The binder covers a patch of divalent cation tolerance protein where two helices, their adjoining loops and neighbouring strands meet. This surface mixes aromatic and aliphatic side chains with charged groups and exposed backbone.

Target sequence: MLRDDDVVLIVSNAPDTAIARQIAQGLVGQGLAACVNLGAPIVSVYRWQGAVEQAEEIPLTIKTTRGAQEAVVQALGRLHPYEVPEIIVLPVTGGLTAYLDWVREQTRQPASD

Starting binder, a nanobody: QVQLQESGGGLVQPGGSLRLSCAASGFTLSDYDMSWVRQAPGEGREWVSYILNKSDYTYYADSVKGRFTIARDNVKNTLYLLMDSLKSDDTAVYYCARVRTGIRPSLFDEGYDVWGQGTQVTVSS

Here is the predicted structure of the unmutated complex.
């Protein structure tokens, strides 16, 4: 049973720590995410236009709820420097109740101007 | 031919302001993400600011955030960097650069396919 207050993780990557931090601050500041973790740099290997390429990236792990999920995805689409940013949603099937409740509280969406 | 030309650099006292301009020719500026990159004496190039073509969102390196503003005038086909509260650490040659088209743009030198010739900014007390 999927509910709007179910907690989800959204994973994405950014090309630089400063860009990643500014994305994270925007999401948390707008109440779209309770927390965003910035990871250590990673190397991503992928195929693009017939060639295998690689890039250094900064991982983002975004803690939010299903009720805020679409707003997060739309915000990342507008904010992200990549043409097709990695934006993948993972369900959270359990965890510390107090922490999950905190995520729900931080991501309740009022109407925004 | 595709060209970027910076101007507006100069000598300024700490706390002062400058506006850099970057005139684009041979391509439409708004079709590309654009960056300002700087190089201080004896240093590698440092990414300063980025503007997205798709949404006009802007990003800044931590060293300049809150002091510098990137802007784009699509009618004049010109990119700007408005620099306030300048510090001696801002002394550098400033380049505008066109971000290479690709699925994961890089902020390193290889991520840019057109560079300007640079304009010198000197902040001295």
């Amino acid at each position: 049973m999927l509910r709007d207050d179910d907690v989800v993780l959204i994973v994405s990557n950014a090309p630089d720590t400063a860009i990643a931090r500014q994305i994270a601050q925007g999401l948390v500041g707008q109440g779209l995410a309770a927390c965003v973790n910035l990871g250590a740099p990673i190397v991503s290997v992928y195929r693009w236009q017939g060639a295998v390429e690689q890039a250094e990236e900064i991982p983002l792990t975004i803690k939010t709820t299903r009720g805020a999920q679409e707003a997060v995805v739309q915000a990342l689409g507008r904010l992200h420097p990549y043409e097709v940013p990695e934006i993948i949603v993972l369900p959270v099937t359990g965890g510390l109740t107090a922490y999950l409740d905190w995520v729900r509280e931080q991501t309740r969406q009022p109407a925004s101007d | 031919q595709v060209q970027l030309q910076e101007s507006g650099g100069g000598l300024v006292q700490p706390g002062g302001s400058l506006r850099l301009s970057c005139a684009a020719s041979g391509f439409t500026l708004s079709d590309y993400d654009m960056s300002w990159v700087r190089q201080a004496p004896g240093e590698g190039r440092e990414w300063v600011s980025y503007i997205l073509n798709k949404s006009d969102y802007t990003y800044y390196a931590d060293s300049v955030k809150g002091r510098f503003t990137i802007a784009r005038d699509n009618v004049k086909n010109t990119l700007y960097l408005l620099m306030d509260s300048l510090k001696s650490d801002d002394t550098a040659v400033y380049y505008c650069a066109r971000v290479r088209t690709g699925i994961r743009p890089s902020l390193f030198d290889e991520g840019y396919d057109v560079w300007g010739q640079g304009t010198q900014v000197t902040v001295s007390s």

Residues are numbered sequentially along each chain, not by an antibody scheme. All structures and binding effects here are computed rather than measured. Each trial alters the running best, which at first is the starting design.

Problem: Does predicted binding go up, go down or stay flat after K54H?

Solution: Down. In the binder's CDR2 loop, K54 hydrogen-bonds to the backbone of target G77, H80 and Y82, where a helix ends. Histidine is shorter and mostly neutral, so it probably cannot do the same job, though the model cannot place it reliably. K54 stays.

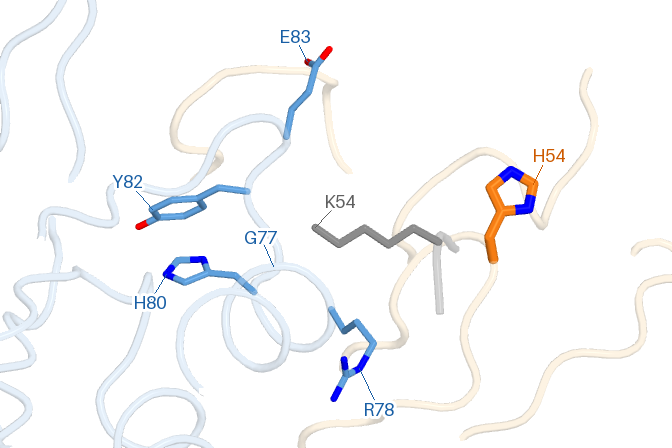
K54H near target G77, H80 and Y82, with the old side chain gray, the new one orange and target residues blue. The close-ups each come from a single predicted structure, whose polar contacts are dashed; only those that persist from model to model count as bonds in the text.

Problem: Would the I103F variant be expected to bind less well than the running best?

Solution: No, better, and it becomes the running best. In CDR3, I103 rests against target Y46, W48 and V84. Phenylalanine keeps the Y46 and W48 contacts, while binder R104 gains a hydrogen bond to the V84 backbone. A broad ring plausibly suits these aromatic strand residues.

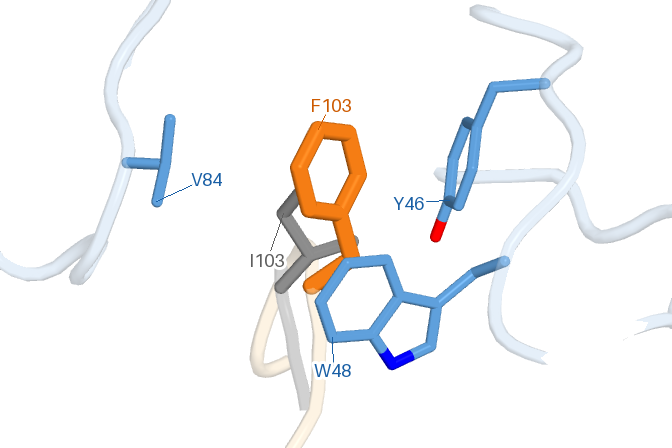
I103F beside target Y46, W48 and V84.

Problem: After P105V, how well does this binder bind?

Solution: Better, by prediction, so the change is kept. Proline at this CDR3 position touches target Y82, and valine reaches P81 as well. Extra nonpolar contact or a less constrained backbone could account for the gain.

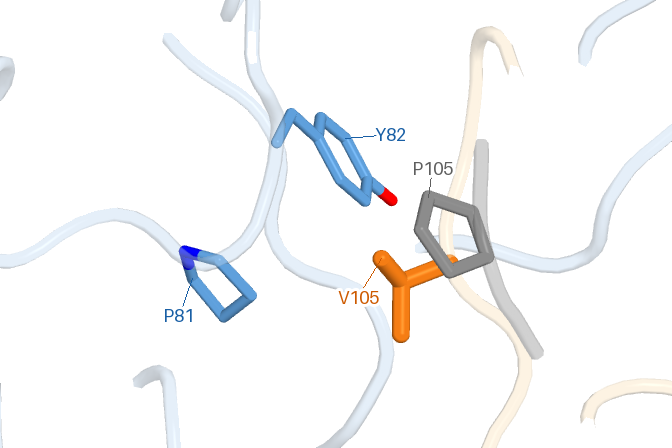
P105V beside target P81 and Y82.

Problem: Up, down or flat: modelled binding after R104Y?

Solution: Down, so R104 stays. This CDR3 arginine lies along target Y46, A55 and Y82 and forms a salt bridge with E57. Tyrosine touches all of them but offers no positive charge, which suggests that the charge pairing matters.

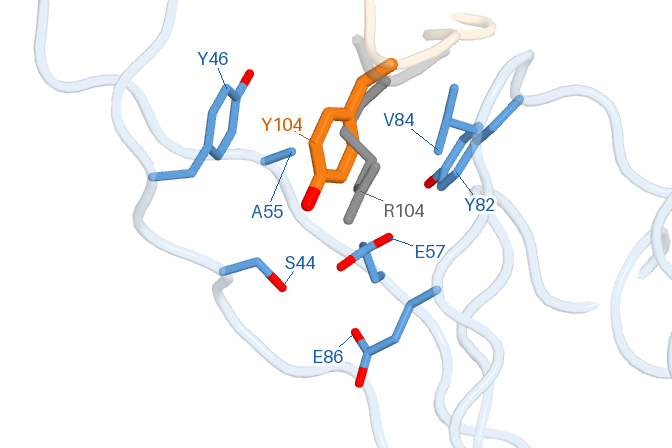
R104Y among target Y46, A55, E57 and Y82.

Problem: Would L52Q weaken predicted binding relative to the running best?

Solution: Yes, greatly, and it is dropped. L52 in CDR2 sits against target L79 and P81. Glutamine has no dependable modelled position, but its polar amide is probably a poor match for these nonpolar partners.

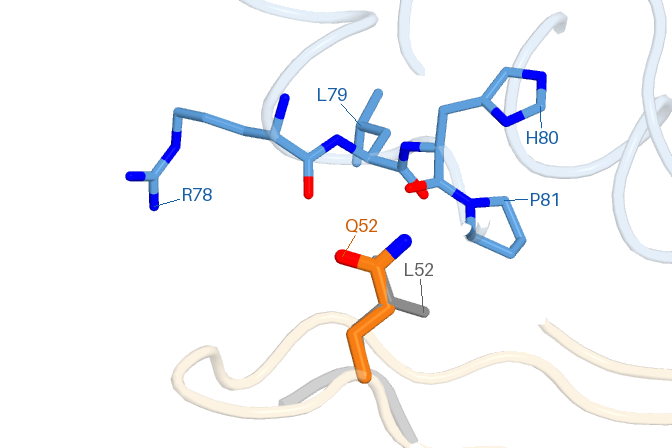
L52Q laid onto the earlier design's pose, near target L79, H80 and P81.

Problem: How well does the binder fare after K54N?

Solution: Predicted binding is far weaker, and lysine again stays. The asparagine's placement is uncertain. Being short and uncharged, it likely cannot replace lysine's hydrogen bonds to the backbone of target G77, H80 and Y82.

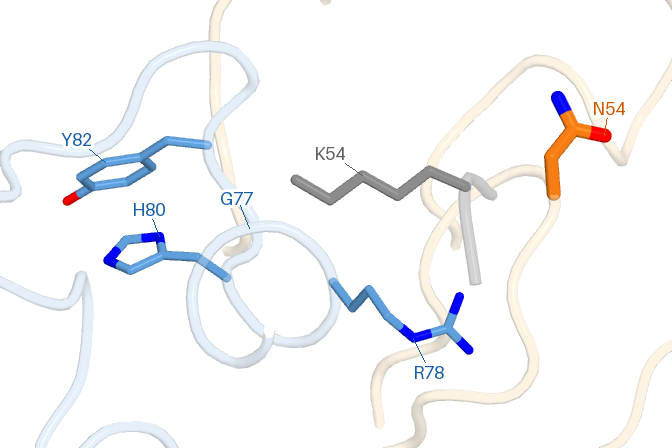
K54N laid onto the earlier design's pose, near target G77, H80 and Y82.

Problem: With Y57V and G102T together, is predicted binding up, down or flat?

Solution: Up, and both are carried forward. In CDR2, valine keeps tyrosine's contact with target L79. In CDR3, glycine grazes target W48, and threonine grazes both W48 and E53. Binder K65 loses its hydrogen bond to target Q25. These contacts do not explain the gain, and this trial alone cannot credit either change.

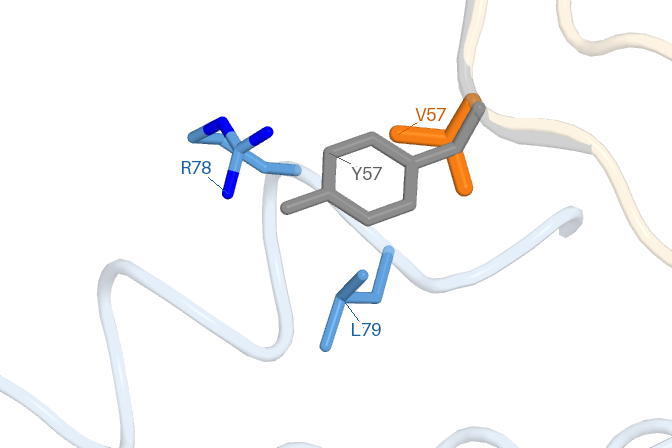
Y57V beside target R78 and L79.

Problem: Would a variant with F103P and V105P bind less well than the running best?

Solution: Yes, far less well in the prediction, so neither is kept. Proline at 103 retains target W48 but loses Y46, position 105 still meets Y82, and binder R104 loses its bond to the target V84 backbone. Reduced packing and a stiffer CDR3 may both contribute.

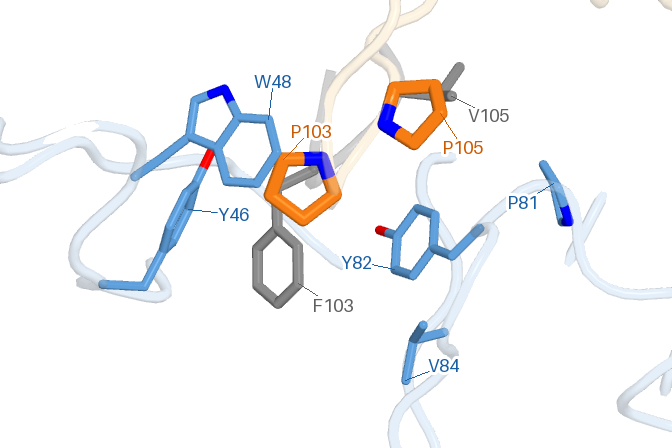
F103P and V105P near target Y46, W48, Y82 and V84.

Problem: After F103V, how well is the binder expected to bind?

Solution: Far less well, so F103 stays. Valine still touches target Y46 and W48, and binder T102 gains a hydrogen bond to W48, but R104 loses its bond to target V84. The small side chain probably covers the aromatic pair less fully than a ring does.

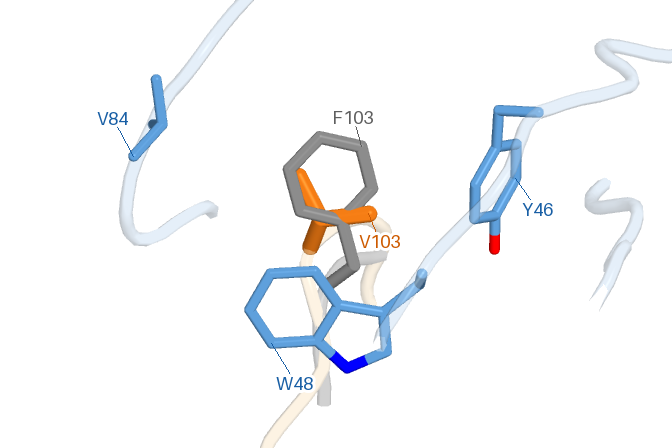
F103V beside target Y46, W48 and V84.

Problem: Up, down or flat: computed binding after K54N plus F103R?

Solution: Sharply down, and both are discarded. Unlike lysine, N54 makes no lasting contact with the target. R103 keeps target W48 and bonds to the V84 backbone, but gives up Y46. Binder S55 and R104 lose their bonds to the backbone of target R78 and V84, respectively. K54N was very costly alone, so the share due to F103R is unclear.

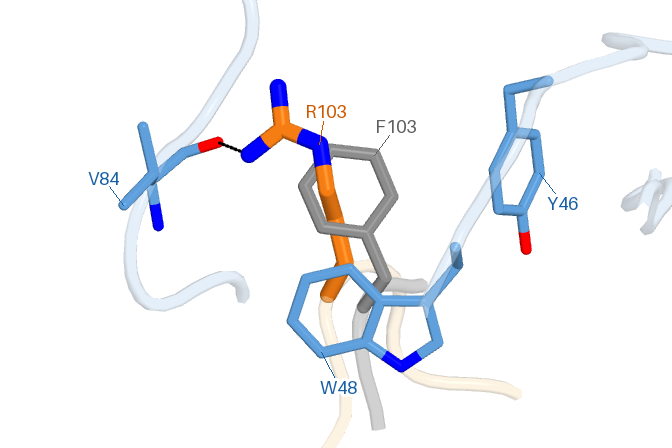
F103R beside target Y46, W48 and V84.

Problem: Would D33Q with F103P be predicted to bind less well than the running best?

Solution: Yes, by a wide margin, and the running best stands. In CDR1, D33 only brushes target P81, whereas glutamine hydrogen-bonds to its backbone. P103 touches target Y46 and W48, as phenylalanine does, but binder R104 loses its bond to V84. Losing the ring is a plausible cause, given F103V, though neither change is isolated here.

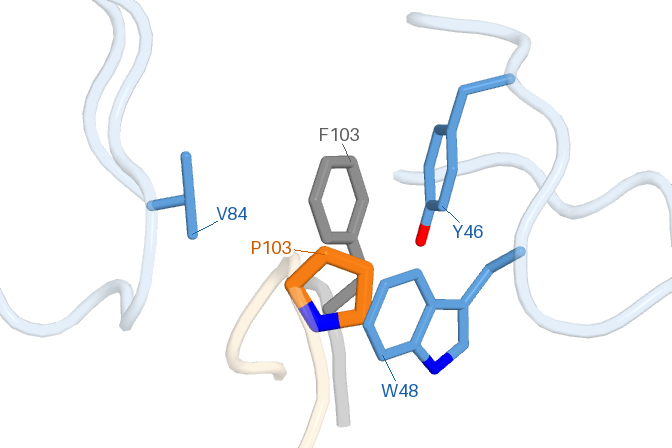
F103P beside target Y46, W48 and V84.

Problem: After K54H and V105W, how well does this binder bind?

Solution: Much less well, the model predicts, so neither is adopted. H54 bonds to the backbone of target G77 but loses H80 and Y82. Tryptophan at 105 adds target P15 and P81 to valine's Y82 contact, while binder R104 loses touch with target A55. K54H was already unfavorable alone, which leaves the tryptophan's own effect unknown.

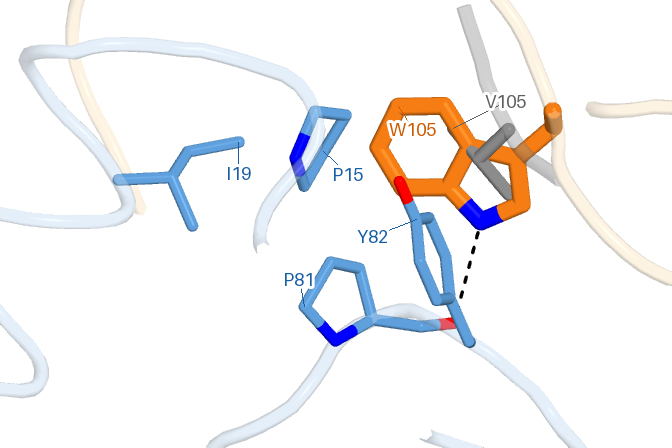
V105W among target P15, I19, P81 and Y82.

Problem: Does T102G send predicted binding up or down, or leave it flat?

Solution: About flat, and T102 stays. Glycine gives up a faint contact with target E53 and still skims W48. Binder V105 gains contact with target P81, and L107 with P15. Since undoing G102T matters so little, Y57V probably supplied their joint gain. Binder R104 also loses its bond to target V84 here, so that bond alone is unlikely to explain the results at position 103.

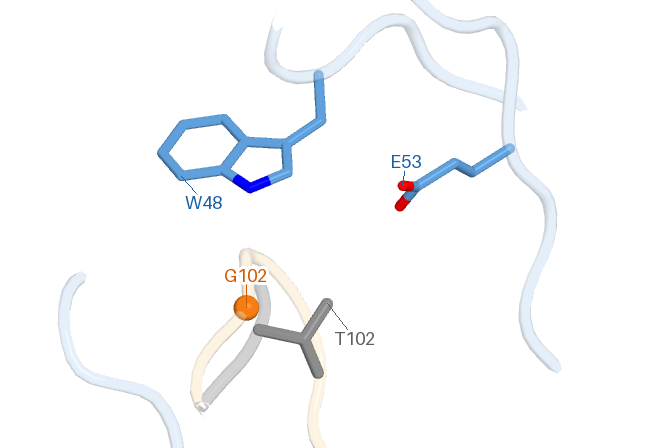
T102G beside target W48 and E53.

Problem: Would the F108K variant bind less well than the running best?

Solution: No, it is predicted to bind better, and it becomes the running best. F108 in CDR3 hardly reaches target E56, while lysine forms a salt bridge with it. Binder L107 also trades contact with target D16 for P15. The new charge pair is the likely benefit.

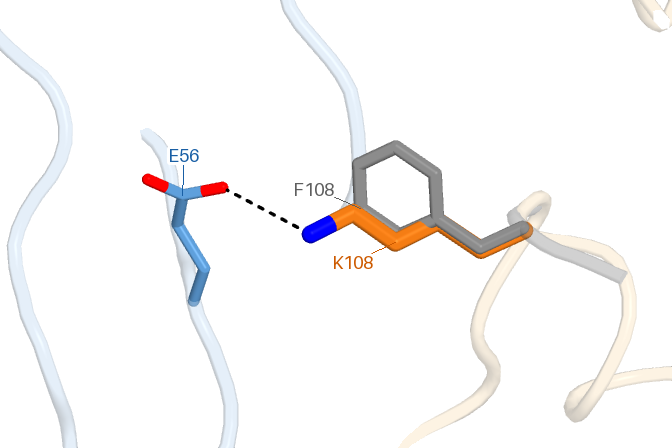
F108K beside target E56.

Problem: How well is the binder expected to bind after L52D?

Solution: Far less well, so leucine remains. L52 nestles against target P81, whereas aspartate only skirts H80 and P81. Binder W47 loses its packing and hydrogen bond with target D16, L107 shifts from target P15 to D16, and Y59 gains packing against L79. As with glutamine, a polar group seems ill suited to this nonpolar spot.

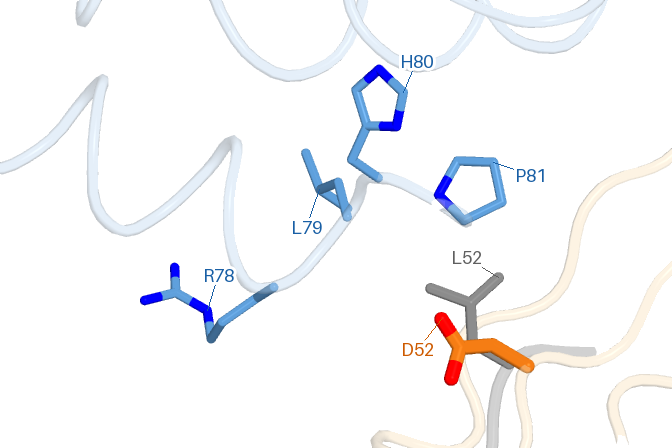
L52D near target L79, H80 and P81.

Problem: Up, down or flat: predicted binding after Y59R?

Solution: Steeply down, and the change is dropped. Y59 in CDR2 lies against target helix residues I19, Q22 and I23 and hydrogen-bonds to the L79 backbone. The model leaves arginine's position unresolved, but a flexible, charged chain probably cannot stand in for both ring and hydroxyl.

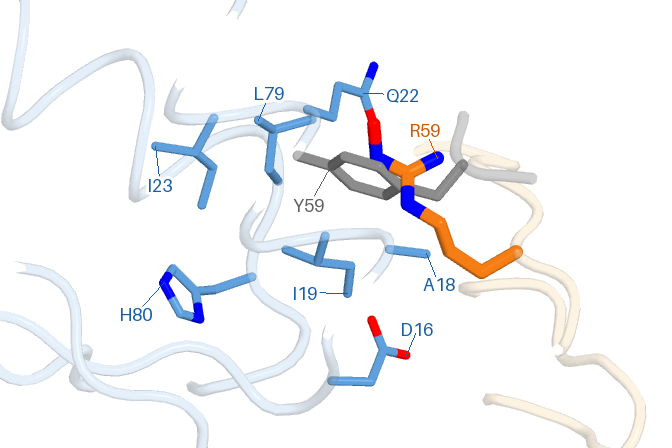
Y59R among target I19, Q22, I23 and L79.

The best design overall carries Y57V, G102T, I103F, P105V and F108K. It is predicted to bind far better than the start, and its interface is modelled with confidence.

Final sequence: QVQLQESGGGLVQPGGSLRLSCAASGFTLSDYDMSWVRQAPGEGREWVSYILNKSDVTYYADSVKGRFTIARDNVKNTLYLLMDSLKSDDTAVYYCARVRTTFRVSLKDEGYDVWGQGTQVTVSS

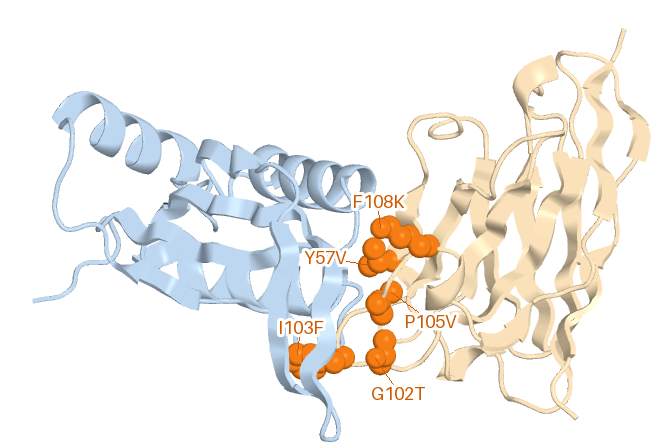
The final complex, with the target pale blue, the binder pale orange and side chains that differ from the start as orange spheres.

In CDR2, the predictions favor lysine at 54 to reach the backbone at the end of a target helix, nonpolar leucine at 52 against target P81, and tyrosine at 59 for both packing and hydrogen bonding. Compact valine suffices at 57. In CDR3, they favor an aromatic ring at 103 against target Y46 and W48, valine over proline at 105, and positive charges at 104 and 108 facing target E57 and E56. Position 102 accepts glycine or threonine. Framework residues W47, Y60, D62 and K65 also touch the target, although no trial tests them.

The predictions argue against polar or acidic residues at 52, shorter neutral ones at 54, arginine at 59, small side chains at 103 and replacing the charge at 104 with tyrosine.